User: How can a helical minibinder cover a largely hydrophobic patch while accommodating the polar and charged groups around it? The target is a PadR family transcriptional regulator from Arthrobacter.

Target sequence: MARDLTVEGVVRSALPIAILAALKPQATHGYALIELLSTQGFSDVKGGTLYPILARLEQQGLVRSAWDHSQSGPGRKMFTTTTEGDRLVDAATKAWQDMGQTLKNLSTLGVVQS

Starting binder: SDEEEEAFRAFLRALINFFDALLDYADIEDPEEFDRIIKRAFRRARRALIRYLIAIRRSRRSS

Co-folded model of the target and the binder:
Amino acid sequence: MARDLTVEGVVRSALPIAILAALKPQATHGYALIELLSTQGFSDVKGGTLYPILARLEQQGLVRSAWDHSQSGPGRKMFTTTTEGDRLVDAATKAWQDMGQTLKNLSTLGVVQS
Amino acid sequence: SDEEEEAFRAFLRALINFFDALLDYADIEDPEEFDRIIKRAFRRARRALIRYLIAIRRSRRSS
């Protein structure tokens, strides 16, 4: 695995965390997850990318899955975060809030000027 | 400039390291230890961003 030092490489590293964040509010099936990620700028994420990541997250105890048979017809697999998965999302959220505060502080101190 | 490019790559590396750390240390059960590790990785990314912004300013004004 060669991860280039590019914006795309950062996006690939962020993708498992984005998936966890998208799952945290409620249980979600794979198709809805792909659509949600697309609206947030992850437009190249398809089932071939999504499901291997979900499997790895489940192996790590960050995601769990269950079959939902509440509709007629075949059930569908639903995904949700675990307590450990929620912890990761909370840590990432706190970090990025701090980054935003840093940018505010810099804009008032004139560190970056023409 | 070479300085600007080096600082940008250092920032991208620090970001990748931050996201990887969230997953790499997910199995640490002590919340205080986990938080300390993640905060350190994030502070490195924030420091790298600041250095990159400074490098941009110097590059654009040193022509």
């Amino acid at each position: 695995m060669a991860r280039d030092l590019t914006v795309e490489g950062v996006v690939r590293s962020a993708l498992p965390i984005a998936i966890l964040a998208a799952l945290k509010p409620q249980a979600t099936h794979g198709y809805a997850l792909i659509e949600l990620l697309s609206t947030q700028g992850f437009s190249d994420v398809k089932g071939g990318t999504l499901y291997p990541i979900l499997a790895r997250l489940e192996q790590q105890g960050l995601v769990r899955s269950a079959w939902d048979h509440s509709q007629s017809g075949p059930g569908r697999k639903m995904f949700t975060t675990t307590t450990e998965g929620d912890r990761l999302v909370d840590a990432a959220t706190k970090a990025w809030q701090d980054m935003g505060q840093t940018l505010k502080n810099l804009s008032t101190l004139g560190v970056v000027q023409s | 400039s070479d300085e600007e490019e080096e600082a940008f790559r250092a920032f991208l590396r620090a970001l990748i390291n931050f996201f990887d750390a969230l997953l790499d240390y997910a199995d640490i059960e002590d919340p205080e230890e986990f938080d300390r590790i993640i905060k350190r990785a994030f502070r490195r990314a924030r420091r790298a961003l600041i250095r990159y912004l400074i490098a941009i300013r110097r590059s654009r004004r040193s022509s």

Reply: Nonpolar side chains must fit the surface, and polar groups that lose contact with water need new partners. This binder approaches the problem with two helices joined by a loop. All structures and binding effects discussed here are computed predictions rather than measurements. Each variant is compared with the parent sequence, meaning the best design up to that point.

User: What does L12K do in the binder's first helix?

Reply: It is predicted to weaken binding greatly. Leu12 rests against target Thr6 and Val10, whereas the lysine variant cannot be placed reliably on the target. Burying a charge beside valine is a plausible cause.

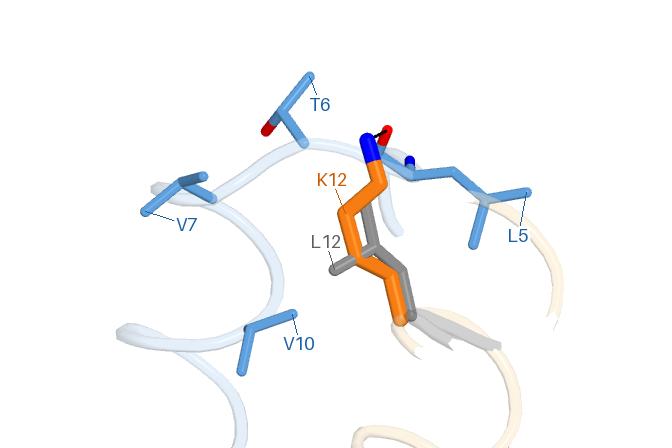
The L12K site, with the old side chain in gray, the new one in orange, and target Leu5, Thr6, Val7 and Val10 in blue. Dashes in these pictures mark polar contacts in a single prediction; the text goes by what most predictions agree on, which may be fewer bonds.

User: And F42T, in the second helix?

Reply: Predicted affinity is essentially unchanged, so the parent sequence stays. Phe42 covers target Ala95, Asp98 and Met99, while the smaller threonine reaches only Ala95. Binder Ile28 and Leu49 also lose contacts, but binder Phe18 and Phe19 gain packing on target Ala92 and Ile17, respectively, which may compensate.

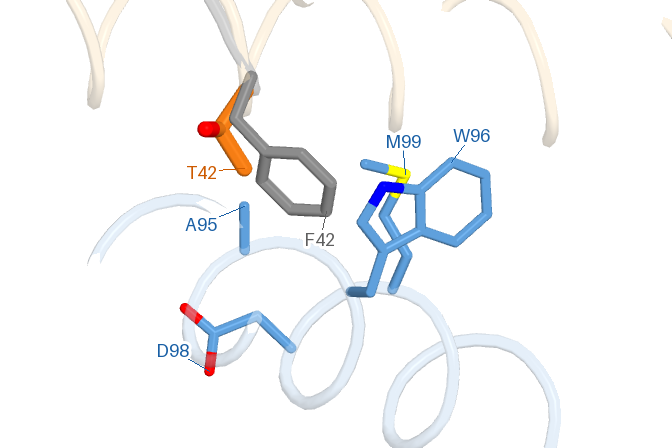
F42T beside target Ala95, Trp96, Asp98 and Met99.

User: What about F42Y at the same position?

Reply: Predicted binding holds level, and Phe42 stays. Tyrosine preserves the ring's packing and adds hydrogen bonds to target Asp98 and the Met99 backbone, while binder Arg46 loses contact with Met99. The new bonds may only repay the cost of taking the hydroxyl out of water.

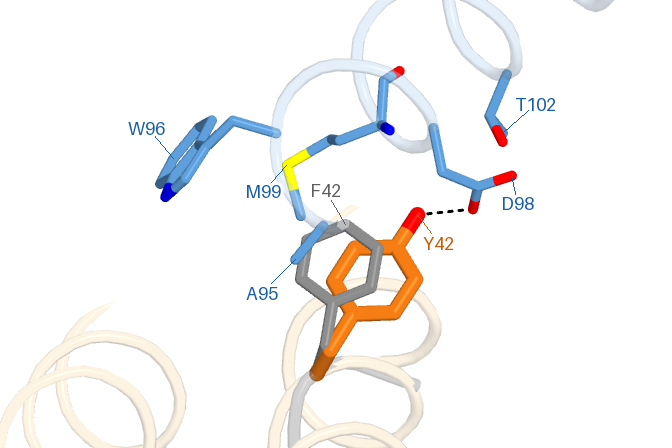
F42Y with target Ala95, Trp96, Asp98, Met99 and Thr102.

User: How do F19V and L22P fare together in the first helix?

Reply: Predicted affinity falls steeply, and no dependable bound arrangement emerges. In the parent sequence, Phe19 meets target Val10, Ser13, Ala14 and Trp96, and Leu22 meets target Ile17, Leu88 and Ala92. Valine could leave a cavity and proline could disrupt the helix, but their effects cannot be separated here.

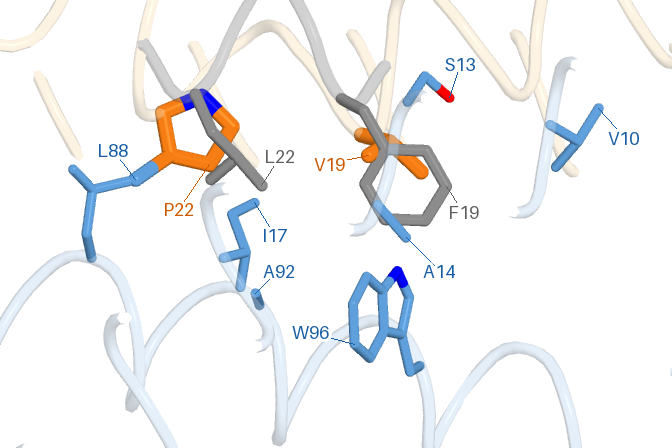
F19V and L22P among target Val10, Ser13, Ala14, Ile17, Leu88, Ala92 and Trp96.

User: What happens with L49V in the second helix?

Reply: This replacement is predicted to impair binding. Both leucine and valine touch target Met99, so the contacts do not explain the loss. Valine's shorter reach or lower helix preference might contribute.

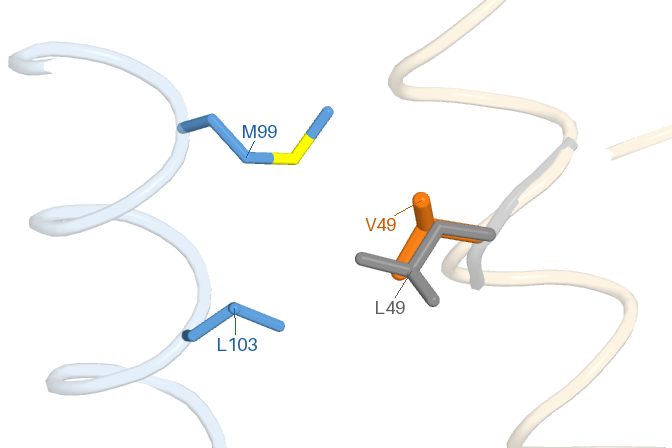
L49V near target Met99 and Leu103.

User: And R46K, a turn earlier?

Reply: It is predicted to strengthen binding, and this variant becomes the parent sequence. Arg46 lies against target Met99 and Thr102. Lysine keeps both contacts and adds a salt bridge to target Asp98 and a hydrogen bond to Thr102. Since both residues are positive, the advantage probably lies in where lysine places its charge. Binder Phe19 also gains target Ile17, and binder Phe42 trades Asp98 for target Trp96.

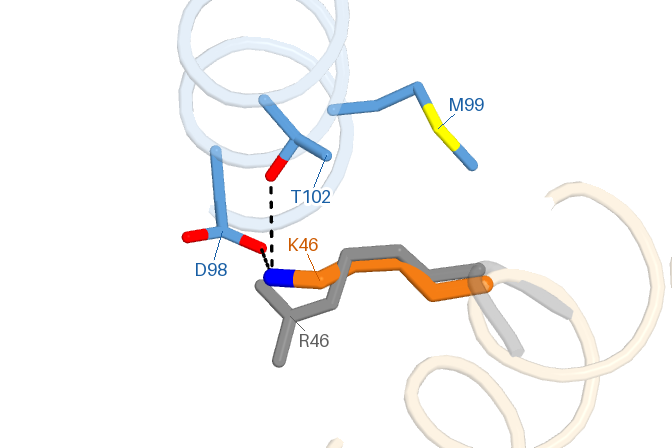
R46K alongside target Asp98, Met99 and Thr102.

User: What comes of pairing L22I with F42Q, one in each helix?

Reply: Predicted affinity falls. Ile22 retains leucine's contacts with target Ile17 and Leu88 and adds Ala92. Gln42 gives up the ring's contact with target Trp96 but hydrogen-bonds to Asp98 and the Ala95 backbone. Meanwhile, the binder loop loses its backbone hydrogen bonds to target Arg87. These losses may outweigh the gains, though neither replacement can be singled out.

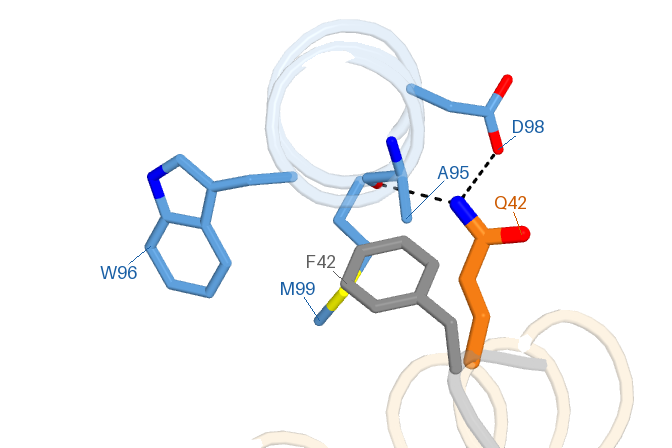
F42Q with target Ala95, Trp96, Asp98 and Met99.

User: How about F8Y in the first helix with I28Y in the loop?

Reply: The pair is predicted to weaken binding. Either ring at position 8 only grazes target Val7. Ile28 has a backbone hydrogen bond to target Arg87, which Tyr28 merely brushes, and binder Phe19 loses target Ile17. A disturbed loop is one possible explanation, but Tyr8 could also matter.

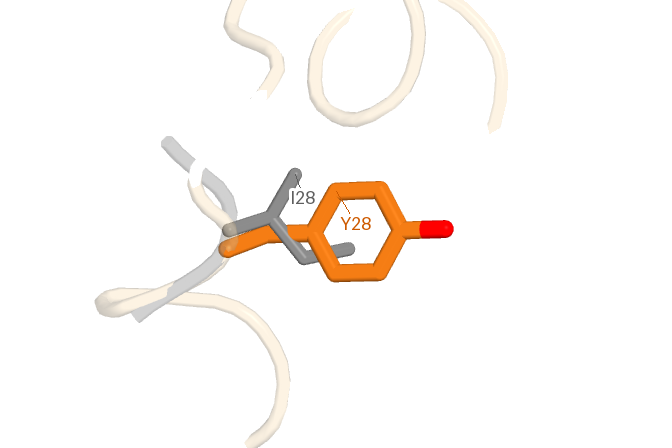
I28Y in close-up, with no target residue near enough to be drawn.

User: What does K46L do in the second helix?

Reply: Predicted affinity drops sharply. Leucine still touches target Thr102, but the hydrogen bond to it, the Asp98 salt bridge and the Met99 contact all disappear. This suggests that lysine's charged tip supplies something a hydrocarbon cannot.

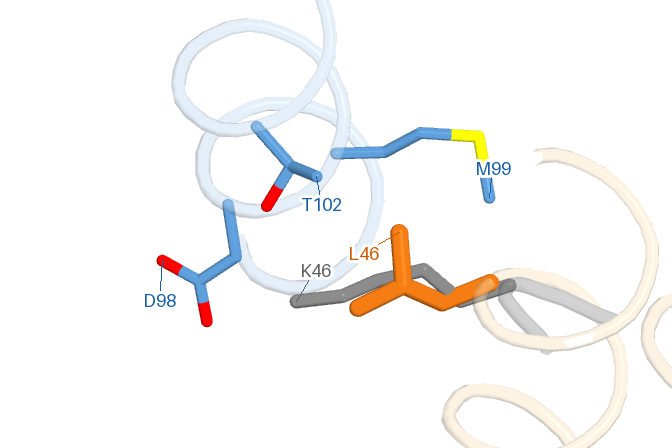
K46L next to target Asp98, Met99 and Thr102.

User: And L15F, in the first helix?

Reply: It is predicted to impair binding. Leu15 spans target Val10 and Trp96, while phenylalanine keeps Trp96 and exchanges Val10 for Met99. The larger ring seems less suited to the space beside Val10.

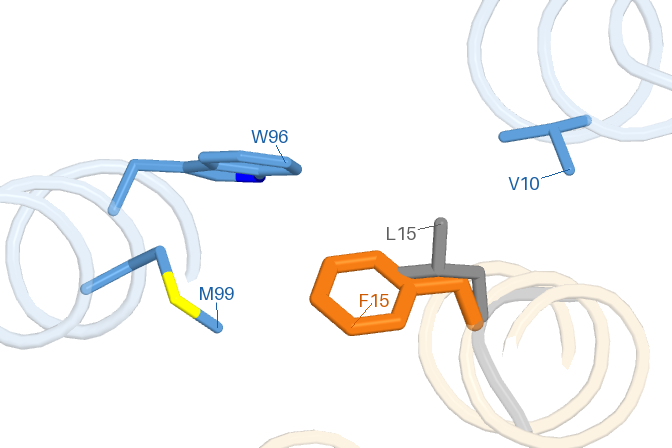
L15F among target Val10, Trp96 and Met99.

User: What is the effect of A45V in the second helix?

Reply: Predicted affinity rises, so Val45 joins Lys46 in the parent sequence. Alanine has no persistent contact with the target, and valine only skims target Met99. That hardly explains the gain, although the added bulk might support neighbouring binder side chains.

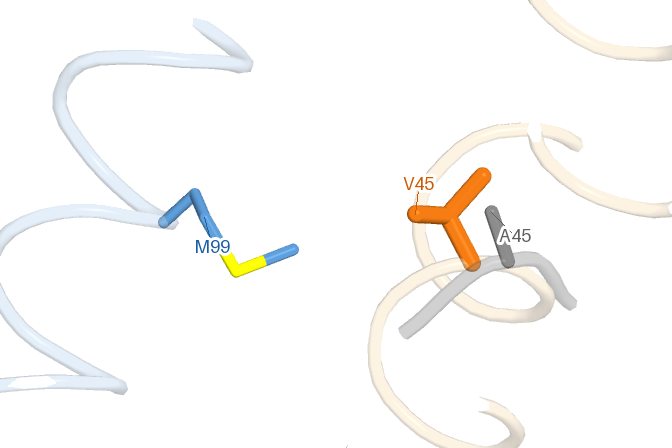
A45V near target Met99.

User: What about L15I in the first helix together with I28V in the loop?

Reply: Together they are predicted to improve binding, and both enter the parent sequence. Ile15 keeps leucine's packing against target Val10 and Trp96, and Val28 keeps the backbone hydrogen bond to target Arg87. Binder Leu22 gains target Ala92. A subtle adjustment of fit is plausible, with neither replacement earning the credit alone.

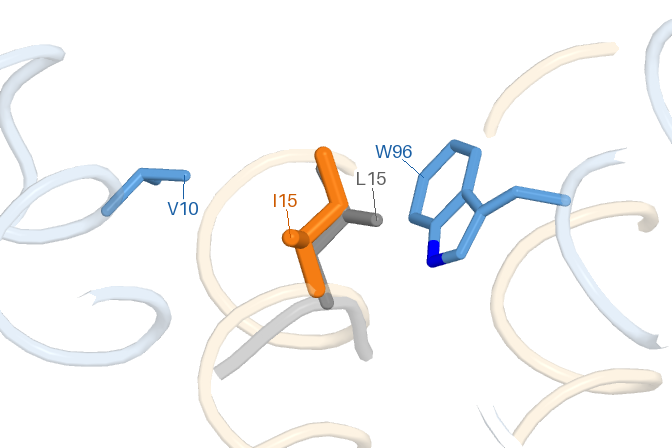
L15I beside target Val10 and Trp96.

User: How does L22H fare in the first helix?

Reply: It is predicted to weaken binding severely. Histidine touches the same target residues as leucine, Ile17, Leu88 and Ala92, while neighbouring binder Leu23 loses Ile17. The likely difficulty is that these nonpolar side chains offer no hydrogen-bond partners for histidine's ring nitrogens.

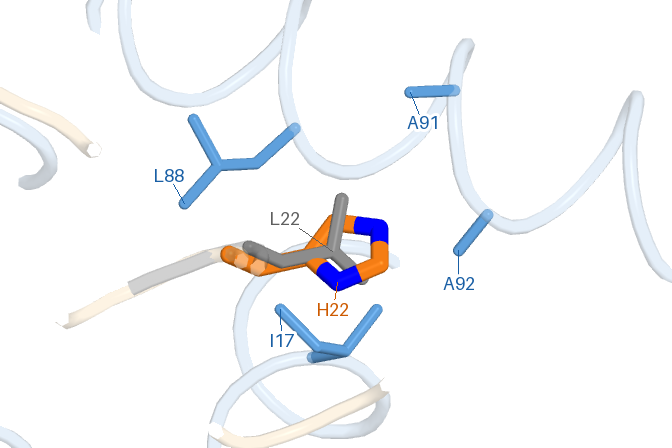
L22H with target Ile17, Leu88, Ala91 and Ala92.

User: And D20H in the first helix with R57N toward the end of the second?

Reply: Predicted affinity stays about the same, and neither is kept. Aspartate and histidine both make only glancing contact with target Ser13. Arg57 brushes target Val112, Gln113 and Ser114, while asparagine has no lasting contact. Both positions appear peripheral.

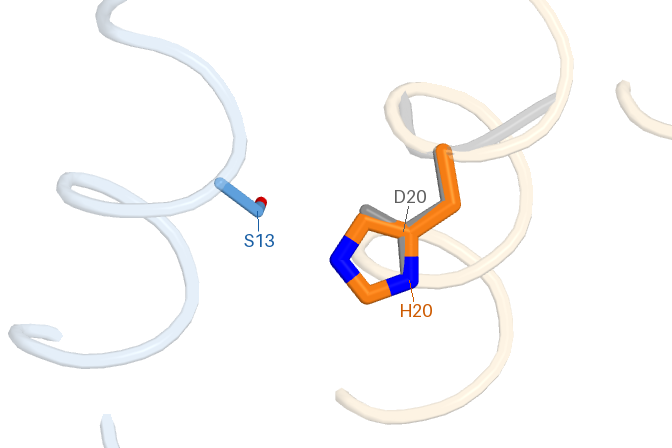
D20H near target Ser13.

User: What happens with F34M in the second helix?

Reply: Predicted affinity falls a long way. Phe34 lies against target Arg87, Leu88 and Ala91, whereas methionine scarcely reaches Leu88. Binder Ala26 also loses its backbone hydrogen bond to Arg87, and binder Phe18 and Leu23 lose some packing. The rigid ring may brace this end of the interface better than a flexible chain.

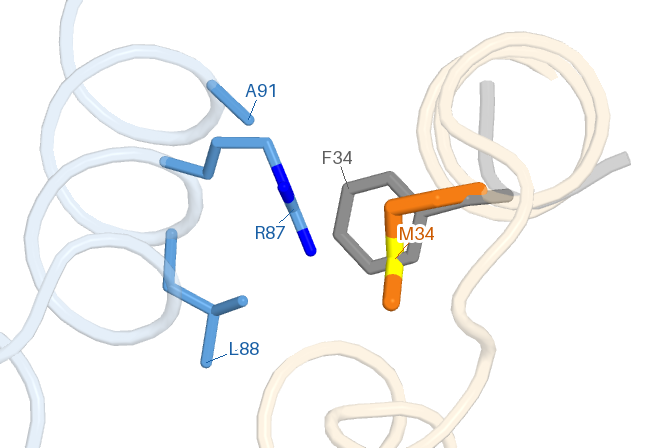
F34M alongside target Arg87, Leu88 and Ala91.

User: What about F18V in the first helix combined with K46N in the second?

Reply: This variant is predicted to impair binding greatly. Phe18 contacts target Ala92, Ala95 and Trp96, none of which valine holds. Asn46 keeps target Met99 but loses the Asp98 salt bridge and the Thr102 interactions. The binder loop's hydrogen bonds to target Arg87 vanish too. Both shorter side chains may contribute, in unknown proportions.

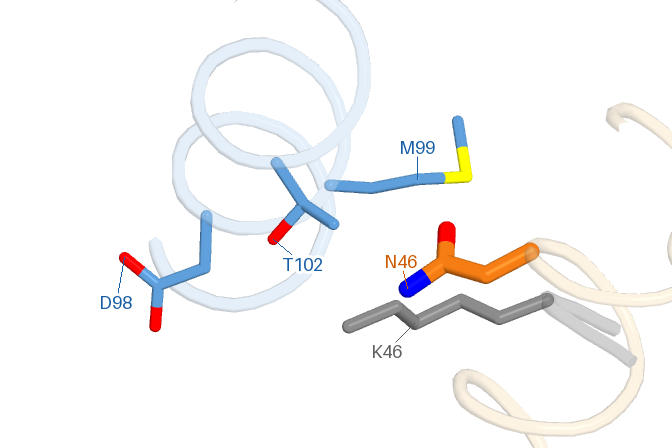
K46N with target Asp98, Met99 and Thr102.

User: How do F34Y and F42Y behave together in the second helix?

Reply: They are predicted to weaken binding. Tyr34 retains target Arg87 but loses Leu88 and Ala91. Tyr42 loses target Trp96 while hydrogen-bonding to Asp98 and the backbones of Ala95 and Met99. Since F42Y alone is roughly neutral, Tyr34 is the likelier cause, although that comparison involves an earlier parent sequence.

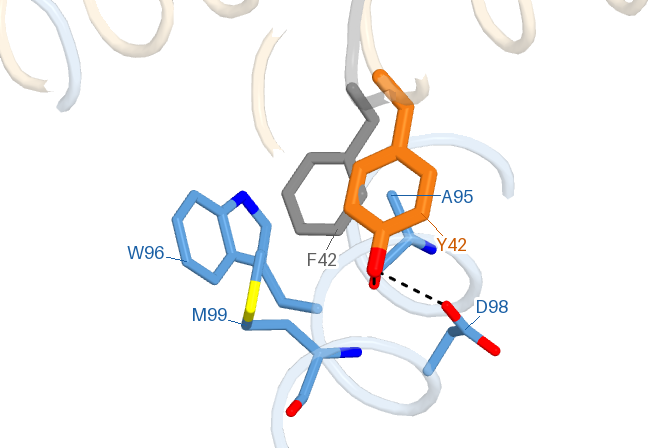
F42Y beside target Ala95, Trp96, Asp98 and Met99.

User: Which design is best overall?

Reply: The one carrying L15I, I28V, A45V and R46K, whose predicted binding is far better than that of the starting binder. Its interface is modelled with confidence.

Final binder: SDEEEEAFRAFLRAIINFFDALLDYADVEDPEEFDRIIKRAFRRVKRALIRYLIAIRRSRRSS

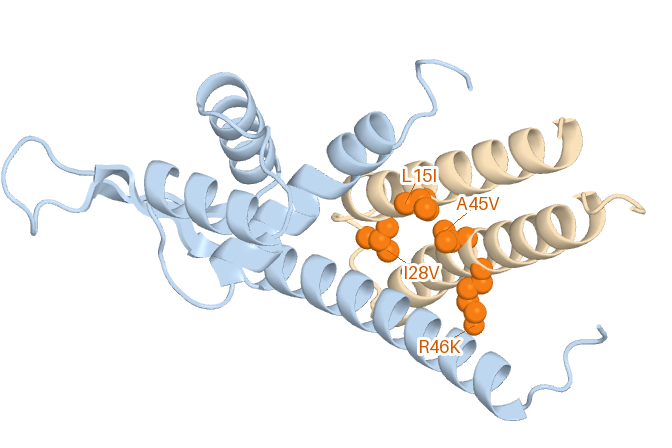
The whole final complex, with the target in pale blue, the binder in pale orange, and the side chains changed by L15I, I28V, A45V and R46K as orange spheres.

User: So what does this target want from a binder?

Reply: The predictions favor a closely fitted hydrophobic face on the first helix. Aliphatic Leu12 and Ile15 cover target Val10, aromatic Phe18 and Phe19 meet target Trp96, and Leu22 and Leu23 cover target Ile17. Nearby, they favor a loop whose backbone hydrogen-bonds to target Arg87, with binder Phe34 against target Leu88 and Ala91.

Further along the second helix, the preferred residues are Val45, Leu49 against target Met99, and Lys46 reaching target Asp98 and Thr102. Binder position 42 tolerates threonine or tyrosine, and positions 20 and 57 also appear permissive.

The predictions argue against charged or polar side chains at binder positions 12 and 22, phenylalanine at 15, methionine at 34, leucine at 46, valine at 49, and probably proline within the first helix. Extra hydrogen bonds alone are not enough to raise predicted affinity, and they look most useful when the surrounding hydrophobic fit is preserved.